User: The target is a globin from Pseudomonadota, and the stretch used here may be one domain of it.
Target sequence: MSRDSLRALVHAFYADVRRDAALAPVFDAAIGAHWETHLERMVEFWCTMMLDTRSFSGSVFGTHMQLKGVEPVHFERWMSLWYRHTAAGFEATDRKQLREKAEMIGRSLFLGFFSTPAKFIADDDGRVVVERC
The binder is an antibody Fv, a VH and a VL chain, each numbered straight along its sequence.
Starting design: VH: QVQLVQSEAEVKKPGSSVKVSCKASGGDTEYTIISWVRQAPGQGLEWMGGIFIFNGRANYAQKFQGRVTITADKSTSTAYMELSSLRSEDTAVYYCARSEISGYYVPLLLNDYWGQGTLVTVSS VL: DIQMTQSPSSLSASVGDRVTITCRASQSVDYYLNWYQQKPGKAPKLLIYAADKLESGVPSRFSGSGSGTDFTLTISSLQPEDFATYYCQQLWSTPWTFGQGTKVEIK
Which part of the globin does the binder cover?

Expert: A mostly helical, largely greasy face. Phe45, Met49, Phe61, Met65, Met104 and Leu111 of the target offer hydrophobic surface, with Ser115, Pro117 and the terminal Cys133 in loops beside them. Arg107 and Lys119 add positive charge. VH covers the greasy part, with Tyr31, Phe52, Phe54 and Ile101 around the globin's Phe61 and Met65, while polar CDR-H2 side chains bond to its backbone. VL sits near Arg107, Pro117 and Cys133. No measured affinities support any of this: the structures and the binding outcomes alike are computed.

User: Trial 1 starts from that design as the baseline. What does VH F52G do, together with VL Y32F/L91Q?

Expert: It is far inferior to the baseline by the score, so the baseline stays. VH Phe52 in CDR-H2 lies against the globin's Phe61, Met65 and Gly112. Gly52 has no side chain to do that, and only its backbone bonds to Ser115. The two VL mutations keep their contacts with the target's Arg107. The lost aromatic bulk probably hurts, though the trial doesn't separate the three mutations.

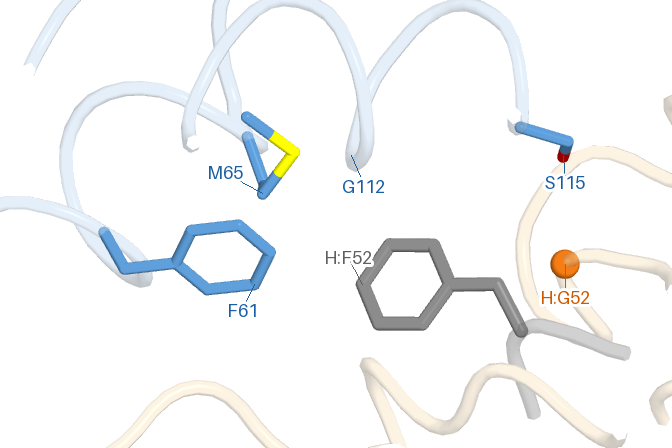
VH F52G, old side chain gray and new one orange, with the globin's Phe61, Met65, Gly112 and Ser115 in blue. The close-ups each come from a single predicted structure, whose polar contacts are dashed; a bond that most other predictions lack is treated as absent in the text.

User: In trial 2, what happens with VH N55R/P107F, in CDR-H2 and CDR-H3?

Expert: Computed binding stays about level, and the baseline is kept. The side chain of VH Asn55 bonds to the backbone of the target's Gly112. Arg55 keeps that bond, adds one to the backbone of Met65 and touches Phe113. Phe107 bonds through its own backbone to Ser108, where Pro107 had only a marginal contact with Met104. Arginine is long and polar, which may be why it replaces asparagine here without an evident penalty.

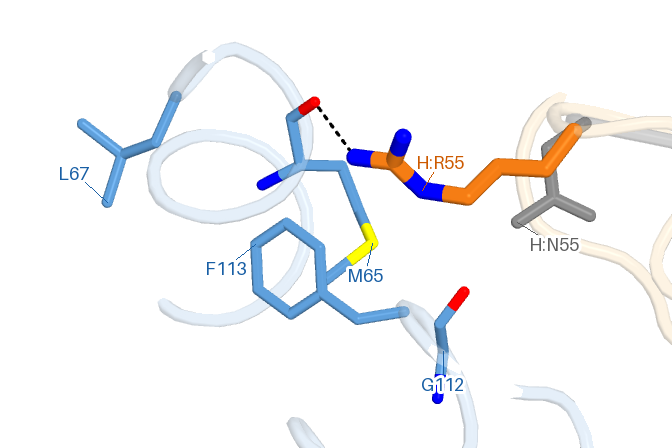
VH N55R beside the globin's Met65, Leu67, Gly112 and Phe113.

User: Trial 3 is VH N55S/I101P/Y104L/P107F. How does it compare?

Expert: It underperforms the baseline in silico and isn't carried forward. Ser55 loses the bond to the globin's Gly112, and Pro101 loses Ile101's contact with Phe61. Leu104 still covers Phe45, Thr48 and Phe56 and reaches Met49, but it can't make the hydrogen bond that Tyr104's side chain gave to the backbone of Phe56. Phe107 does gain Phe61 and Ser108. The likeliest reading is that the added greasy contact doesn't repay the lost polar bonds, with no single mutation to blame.

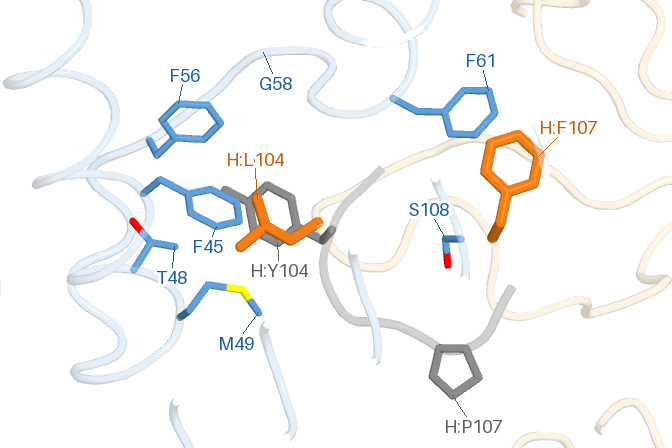
VH Y104L and P107F near the globin's Phe45, Thr48, Met49, Phe56, Gly58, Phe61 and Ser108.

User: For trial 4, what about VH A58T/S102D, one mutation in CDR-H2 and one in CDR-H3?

Expert: This pair is more likely to bind than the baseline, by the model, and both mutations go into the new baseline. Ser102 is only marginally near the target's Phe61, whereas Asp102 rests against it and hydrogen-bonds to Ser59. Thr58 bonds to Ser115 through its backbone. Around them, VH Phe52 shifts from Phe61 and Gly112 towards Leu111 and Ser115, and Ile33 loses Leu111. An acidic side chain beside a serine hydroxyl is a sensible source of the gain, but Thr58 may share in it.

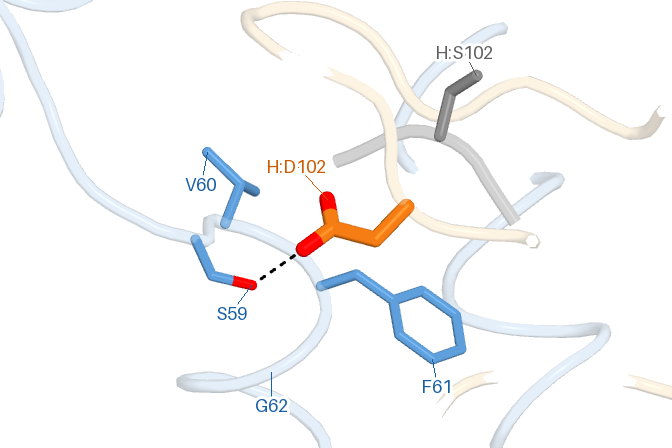
VH S102D with the globin's Ser59, Val60, Phe61 and Gly62.

User: On that new baseline, trial 5 tries VH Y31R/Y105F with VL S93D. What is the outcome?

Expert: Predicted binding drops a long way, and the baseline stands. In it, VH Tyr31 covers the globin's Phe61, Gly62 and Met65, VH Tyr105 meets Thr48 and Met49, and VL Ser93 bonds to the backbone of Cys133. The model finds no reliable placement for the variant, so there are no new contacts to compare. A charged arginine probably suits the greasy patch under Tyr31 poorly, but that is only one of three changes.

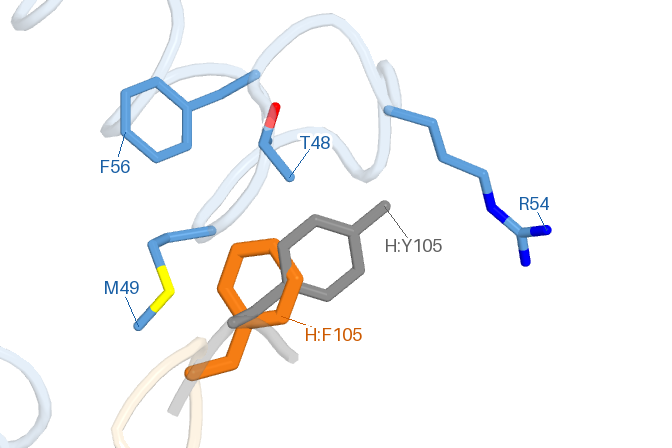
VH Y105F near the globin's Thr48, Met49, Arg54 and Phe56.

User: Trial 6 is VH T58A/D102Q. Where does that land?

Expert: By the score it is inferior to the baseline, which keeps Thr58 and Asp102. Ala58 loses the backbone bond to the target's Ser115. Gln102 holds no lasting contact, so the bond to Ser59 and the touch on Phe61 both go. VH Phe52 returns to Phe61 and Met65, and Ile33 to Leu111, without making up the difference. Glutamine is polar but uncharged, and a longer side chain, so it may be a poor stand-in for aspartate. The two losses remain entangled.

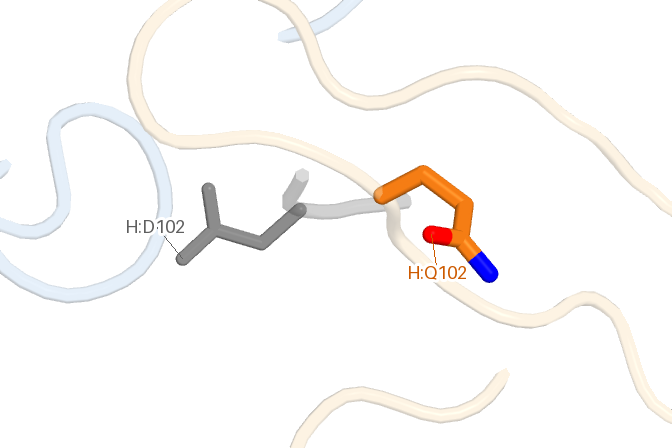
VH D102Q, with the old binder laid onto the new pose; no target residue is close enough to be drawn.

User: And trial 7, VH F54K/I101T with VL Y32F/S93F?

Expert: It is far less likely to bind than the baseline, by the model, and is dropped. VH Phe54 had lain on the globin's Phe61, Met65 and Gly112, VH Ile101 on Phe61, VL Tyr32 on Arg107, and VL Ser93 against Cys133. No trustworthy pose emerges for the variant, so its contacts can't explain the fall. Lysine's charge in place of Phe54's greasy ring is a plausible contributor, not a proven one.

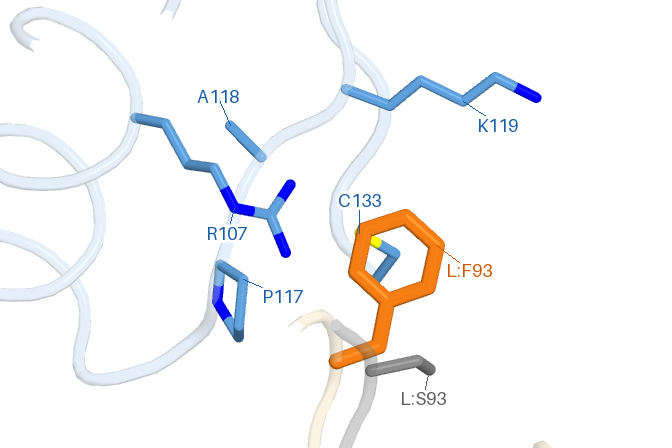
VL S93F, the variant laid onto the earlier design's pose, near the globin's Arg107, Pro117, Ala118, Lys119 and Cys133.

User: What does trial 8 show for VH T58L with VL T94F/W96M, the last two in CDR-L3?

Expert: The combination underperforms the baseline by a wide margin in silico, so nothing changes. VH Leu58 loses the backbone bond to the target's Ser115. VL Phe94 spreads over Leu111, Thr116 and Pro117, but the backbone pairing that Thr94 had with Cys133 disappears, as does VL Ser93's side-chain bond there. Met96 hardly reaches Pro117, where Trp96 had covered both it and Leu111. The larger Phe94 may disturb the fit around Cys133, though all three mutations could matter.

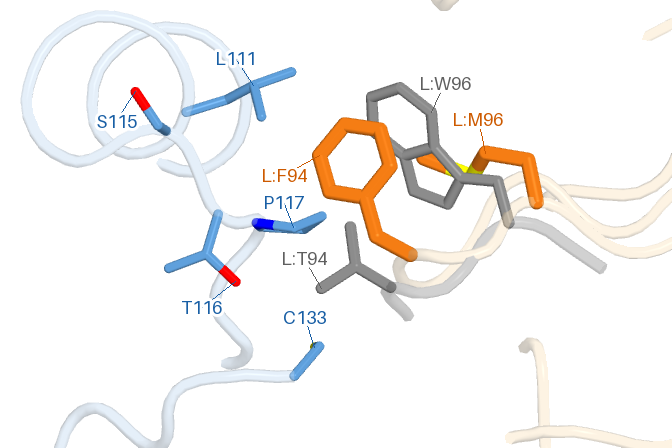
VL T94F and W96M near the globin's Leu111, Ser115, Thr116, Pro117 and Cys133.

User: Trial 9 makes four VH mutations, F52V/I101L/G103R/P107F. Do they help or hurt?

Expert: Computed binding goes up, and all four join the baseline. Phe107 now reaches the globin's Phe45, Met49, Val60, Met104 and Ile105, while Pro107 touched only Ser108. Leu101 keeps Ile101's place on Phe61, and Val52 still meets Ser115, swapping Leu111 for Gly112. Arg103 has no steady contact, as was true of Gly103. The large aromatic ring in a greasy pocket is the likeliest source of the gain, but the same P107F in trials 2 and 3 came without one, so its companions or the altered baseline may matter.

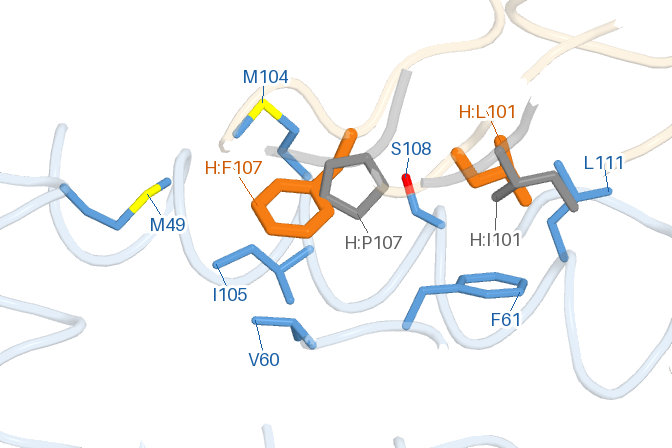
VH P107F and I101L with the globin's Met49, Val60, Phe61, Met104, Ile105, Ser108 and Leu111.

User: With those in place, trial 10 is VH N55R/Y104G. What follows?

Expert: Hardly any change: the score puts it level with the baseline, which is retained. Arg55 bonds to the backbone of the target's Met65 and lies on Phe113, giving up Asn55's bond to Gly112. Tyr104 has no steady contact in this baseline, so trimming it to glycine probably costs little. VH Phe54 also regains Phe61 and Gly112.

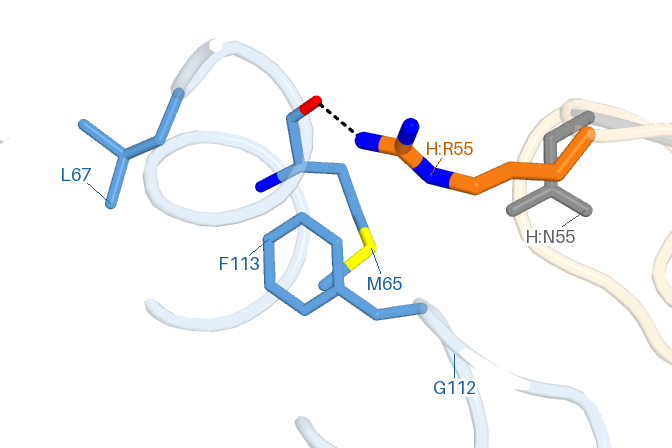
VH N55R near the globin's Met65, Leu67, Gly112 and Phe113.

User: How does trial 11, VH N55K/N59H/D102L, turn out?

Expert: Far inferior by the score, so the baseline holds. Asp102 bonds to the globin's Ser59 and to the backbone of Val60 and Phe61. Leu102 keeps greasy contact with Val60 and Phe61 but none of those bonds. Lys55 loses the bond to Gly112, and His59 loses Asn59's bond to the backbone of Ser115. A leucine side chain can't hydrogen-bond, which fits the loss at 102, yet the other two mutations cost polar bonds as well.

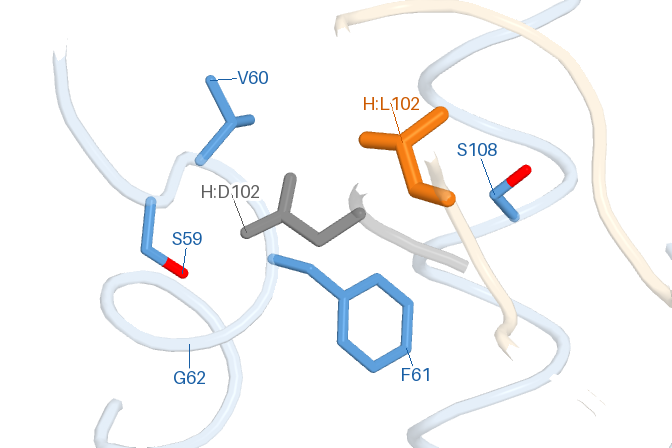
VH D102L near the globin's Ser59, Val60, Phe61, Gly62 and Ser108.

User: Trial 12 combines VH R57I/Y105L with VL L91I. What does the model say?

Expert: It says the variant is much less likely to bind than the baseline, which remains. VH Arg57's side chain bonds to the backbone of the target's Phe113 and lies on Phe114; Ile57 has only Ser115. Leu105 loses Tyr105's contact with Met49. VL Ile91 keeps the backbone bond to Arg107. Isoleucine can't replace arginine's hydrogen bond, a probable part of the cost, though the trial doesn't isolate it.

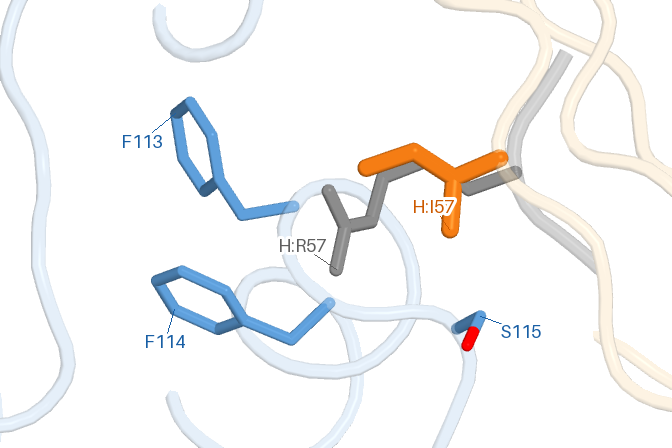
VH R57I with the globin's Phe113, Phe114 and Ser115.

User: In trial 13, VH N59G/L109I is paired with VL S93L/T94I. Better or worse?

Expert: Worse, and by a large step in predicted binding, so the baseline is unchanged. VH Gly59 drops Asn59's bond to the backbone of the globin's Ser115. VL Leu93 still touches Cys133 but no longer bonds to it, and Ile94 swaps Thr94's bonds with Cys133 for contact with Thr116 and Pro117. VH Ile109 does settle on Leu111. Greasy side chains can't replace the polar bonds at this edge, which probably explains much of the fall, without singling out one position.

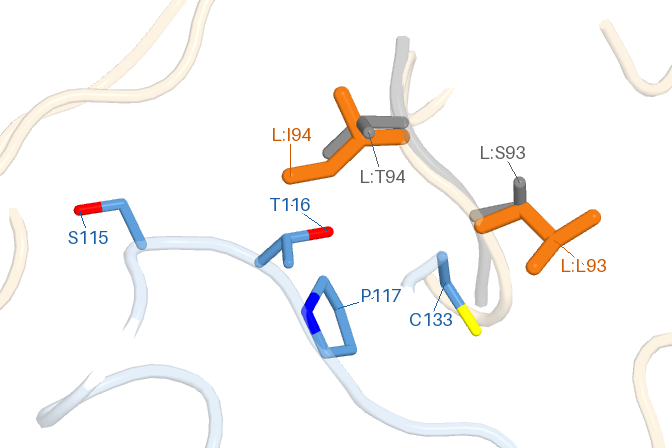
VL T94I and S93L near the globin's Ser115, Thr116, Pro117 and Cys133.

User: What about trial 14, VH E30K/Y105L/L108Y?

Expert: It outperforms the baseline in silico, and the three mutations are carried forward. Leu105 moves onto the target's Phe45, where Tyr105 had met Met49. Tyr108 gains Met104, which Leu108 didn't touch. VH Tyr104 regains Phe56, and Asp102 trades its bond to the backbone of Phe61 for one to Gly62. Neither Glu30 nor Lys30 has a steady contact, so the contacts don't show what E30K adds. The extra aromatic contact from Tyr108 may help. Y105L also appeared in the losing trial 12, so its effect seems to depend on its company.

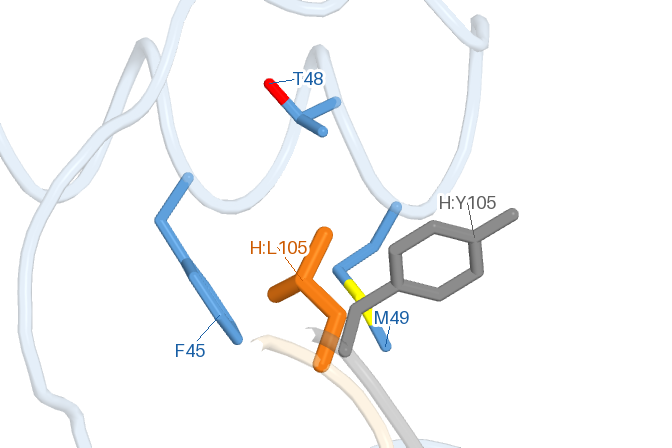
VH Y105L near the globin's Phe45, Thr48 and Met49.

User: Then trial 15, VH Y31V with VL W96V?

Expert: The variant is inferior by the score, and the baseline stays. VH Val31 still meets the globin's Phe61 and Met65 but loses Gly62. VL Val96 has no steady contact, whereas Trp96 covers Leu111 and Pro117. VH Tyr108 also loses Met104. Valine is much smaller than either aromatic residue, so lost surface is the likely reason, shared between the two positions in an unknown ratio.

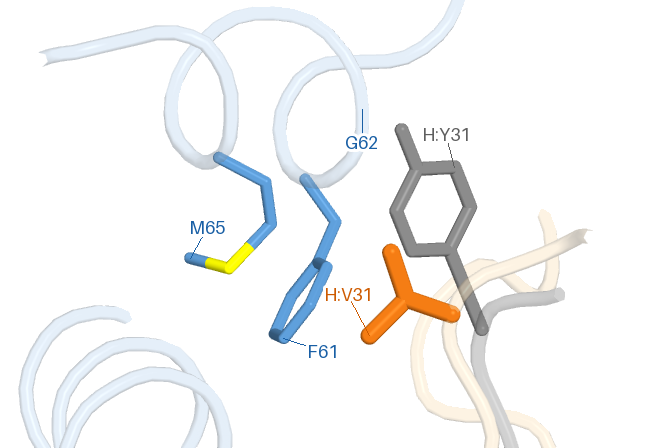
VH Y31V near the globin's Phe61, Gly62 and Met65.

User: Which design stands at the end, and what does this target want from a binder?

Expert: The baseline from trial 14 is the overall best, and is predicted to be far superior to the start. It carries VH E30K/F52V/A58T/S102D/I101L/G103R/Y105L/P107F/L108Y, with VL unchanged.
Final design: VH: QVQLVQSEAEVKKPGSSVKVSCKASGGDTKYTIISWVRQAPGQGLEWMGGIVIFNGRTNYAQKFQGRVTITADKSTSTAYMELSSLRSEDTAVYYCARSELDRYLVFYLLNDYWGQGTLVTVSS VL: DIQMTQSPSSLSASVGDRVTITCRASQSVDYYLNWYQQKPGKAPKLLIYAADKLESGVPSRFSGSGSGTDFTLTISSLQPEDFATYYCQQLWSTPWTFGQGTKVEIK

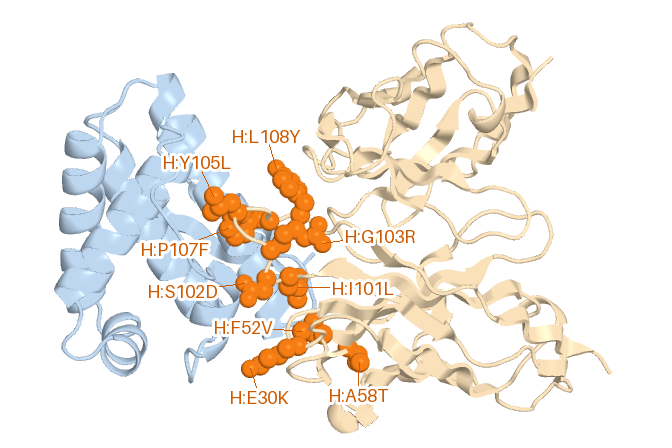
The whole final complex, target pale blue and binder pale orange, with the side chains that differ from the start as orange spheres.

For the greasy helical face, the predictions favor hydrophobic and aromatic VH side chains: Tyr31, Phe54, Leu or Ile at 101, and Phe107 in the right company. Position 52 accepts valine, while glycine appeared only in a heavy loss. Arginine at 31 and lysine at 54 also came only in losing groups.

Among these residues, a few polar ones seem to matter. Asp102 reaches the globin's Ser59 and nearby backbone, and both glutamine and leucine there came with losses. Arg57 and Asn59 bond to the backbone of Phe113 and Ser115, and every replacement tried sat in a losing group. Position 55 is more tolerant: arginine was neutral twice, though serine and lysine came with losses.

On VL, the predictions favor keeping Ser93 and Thr94 small and polar beside Cys133, and Trp96 broad over Leu111 and Pro117. Every change tried at these three lost, always alongside others, so the advice is firmer for the group than for any one residue. In short, fill the greasy face, keep the polar bonds at its edges, and avoid trading either away.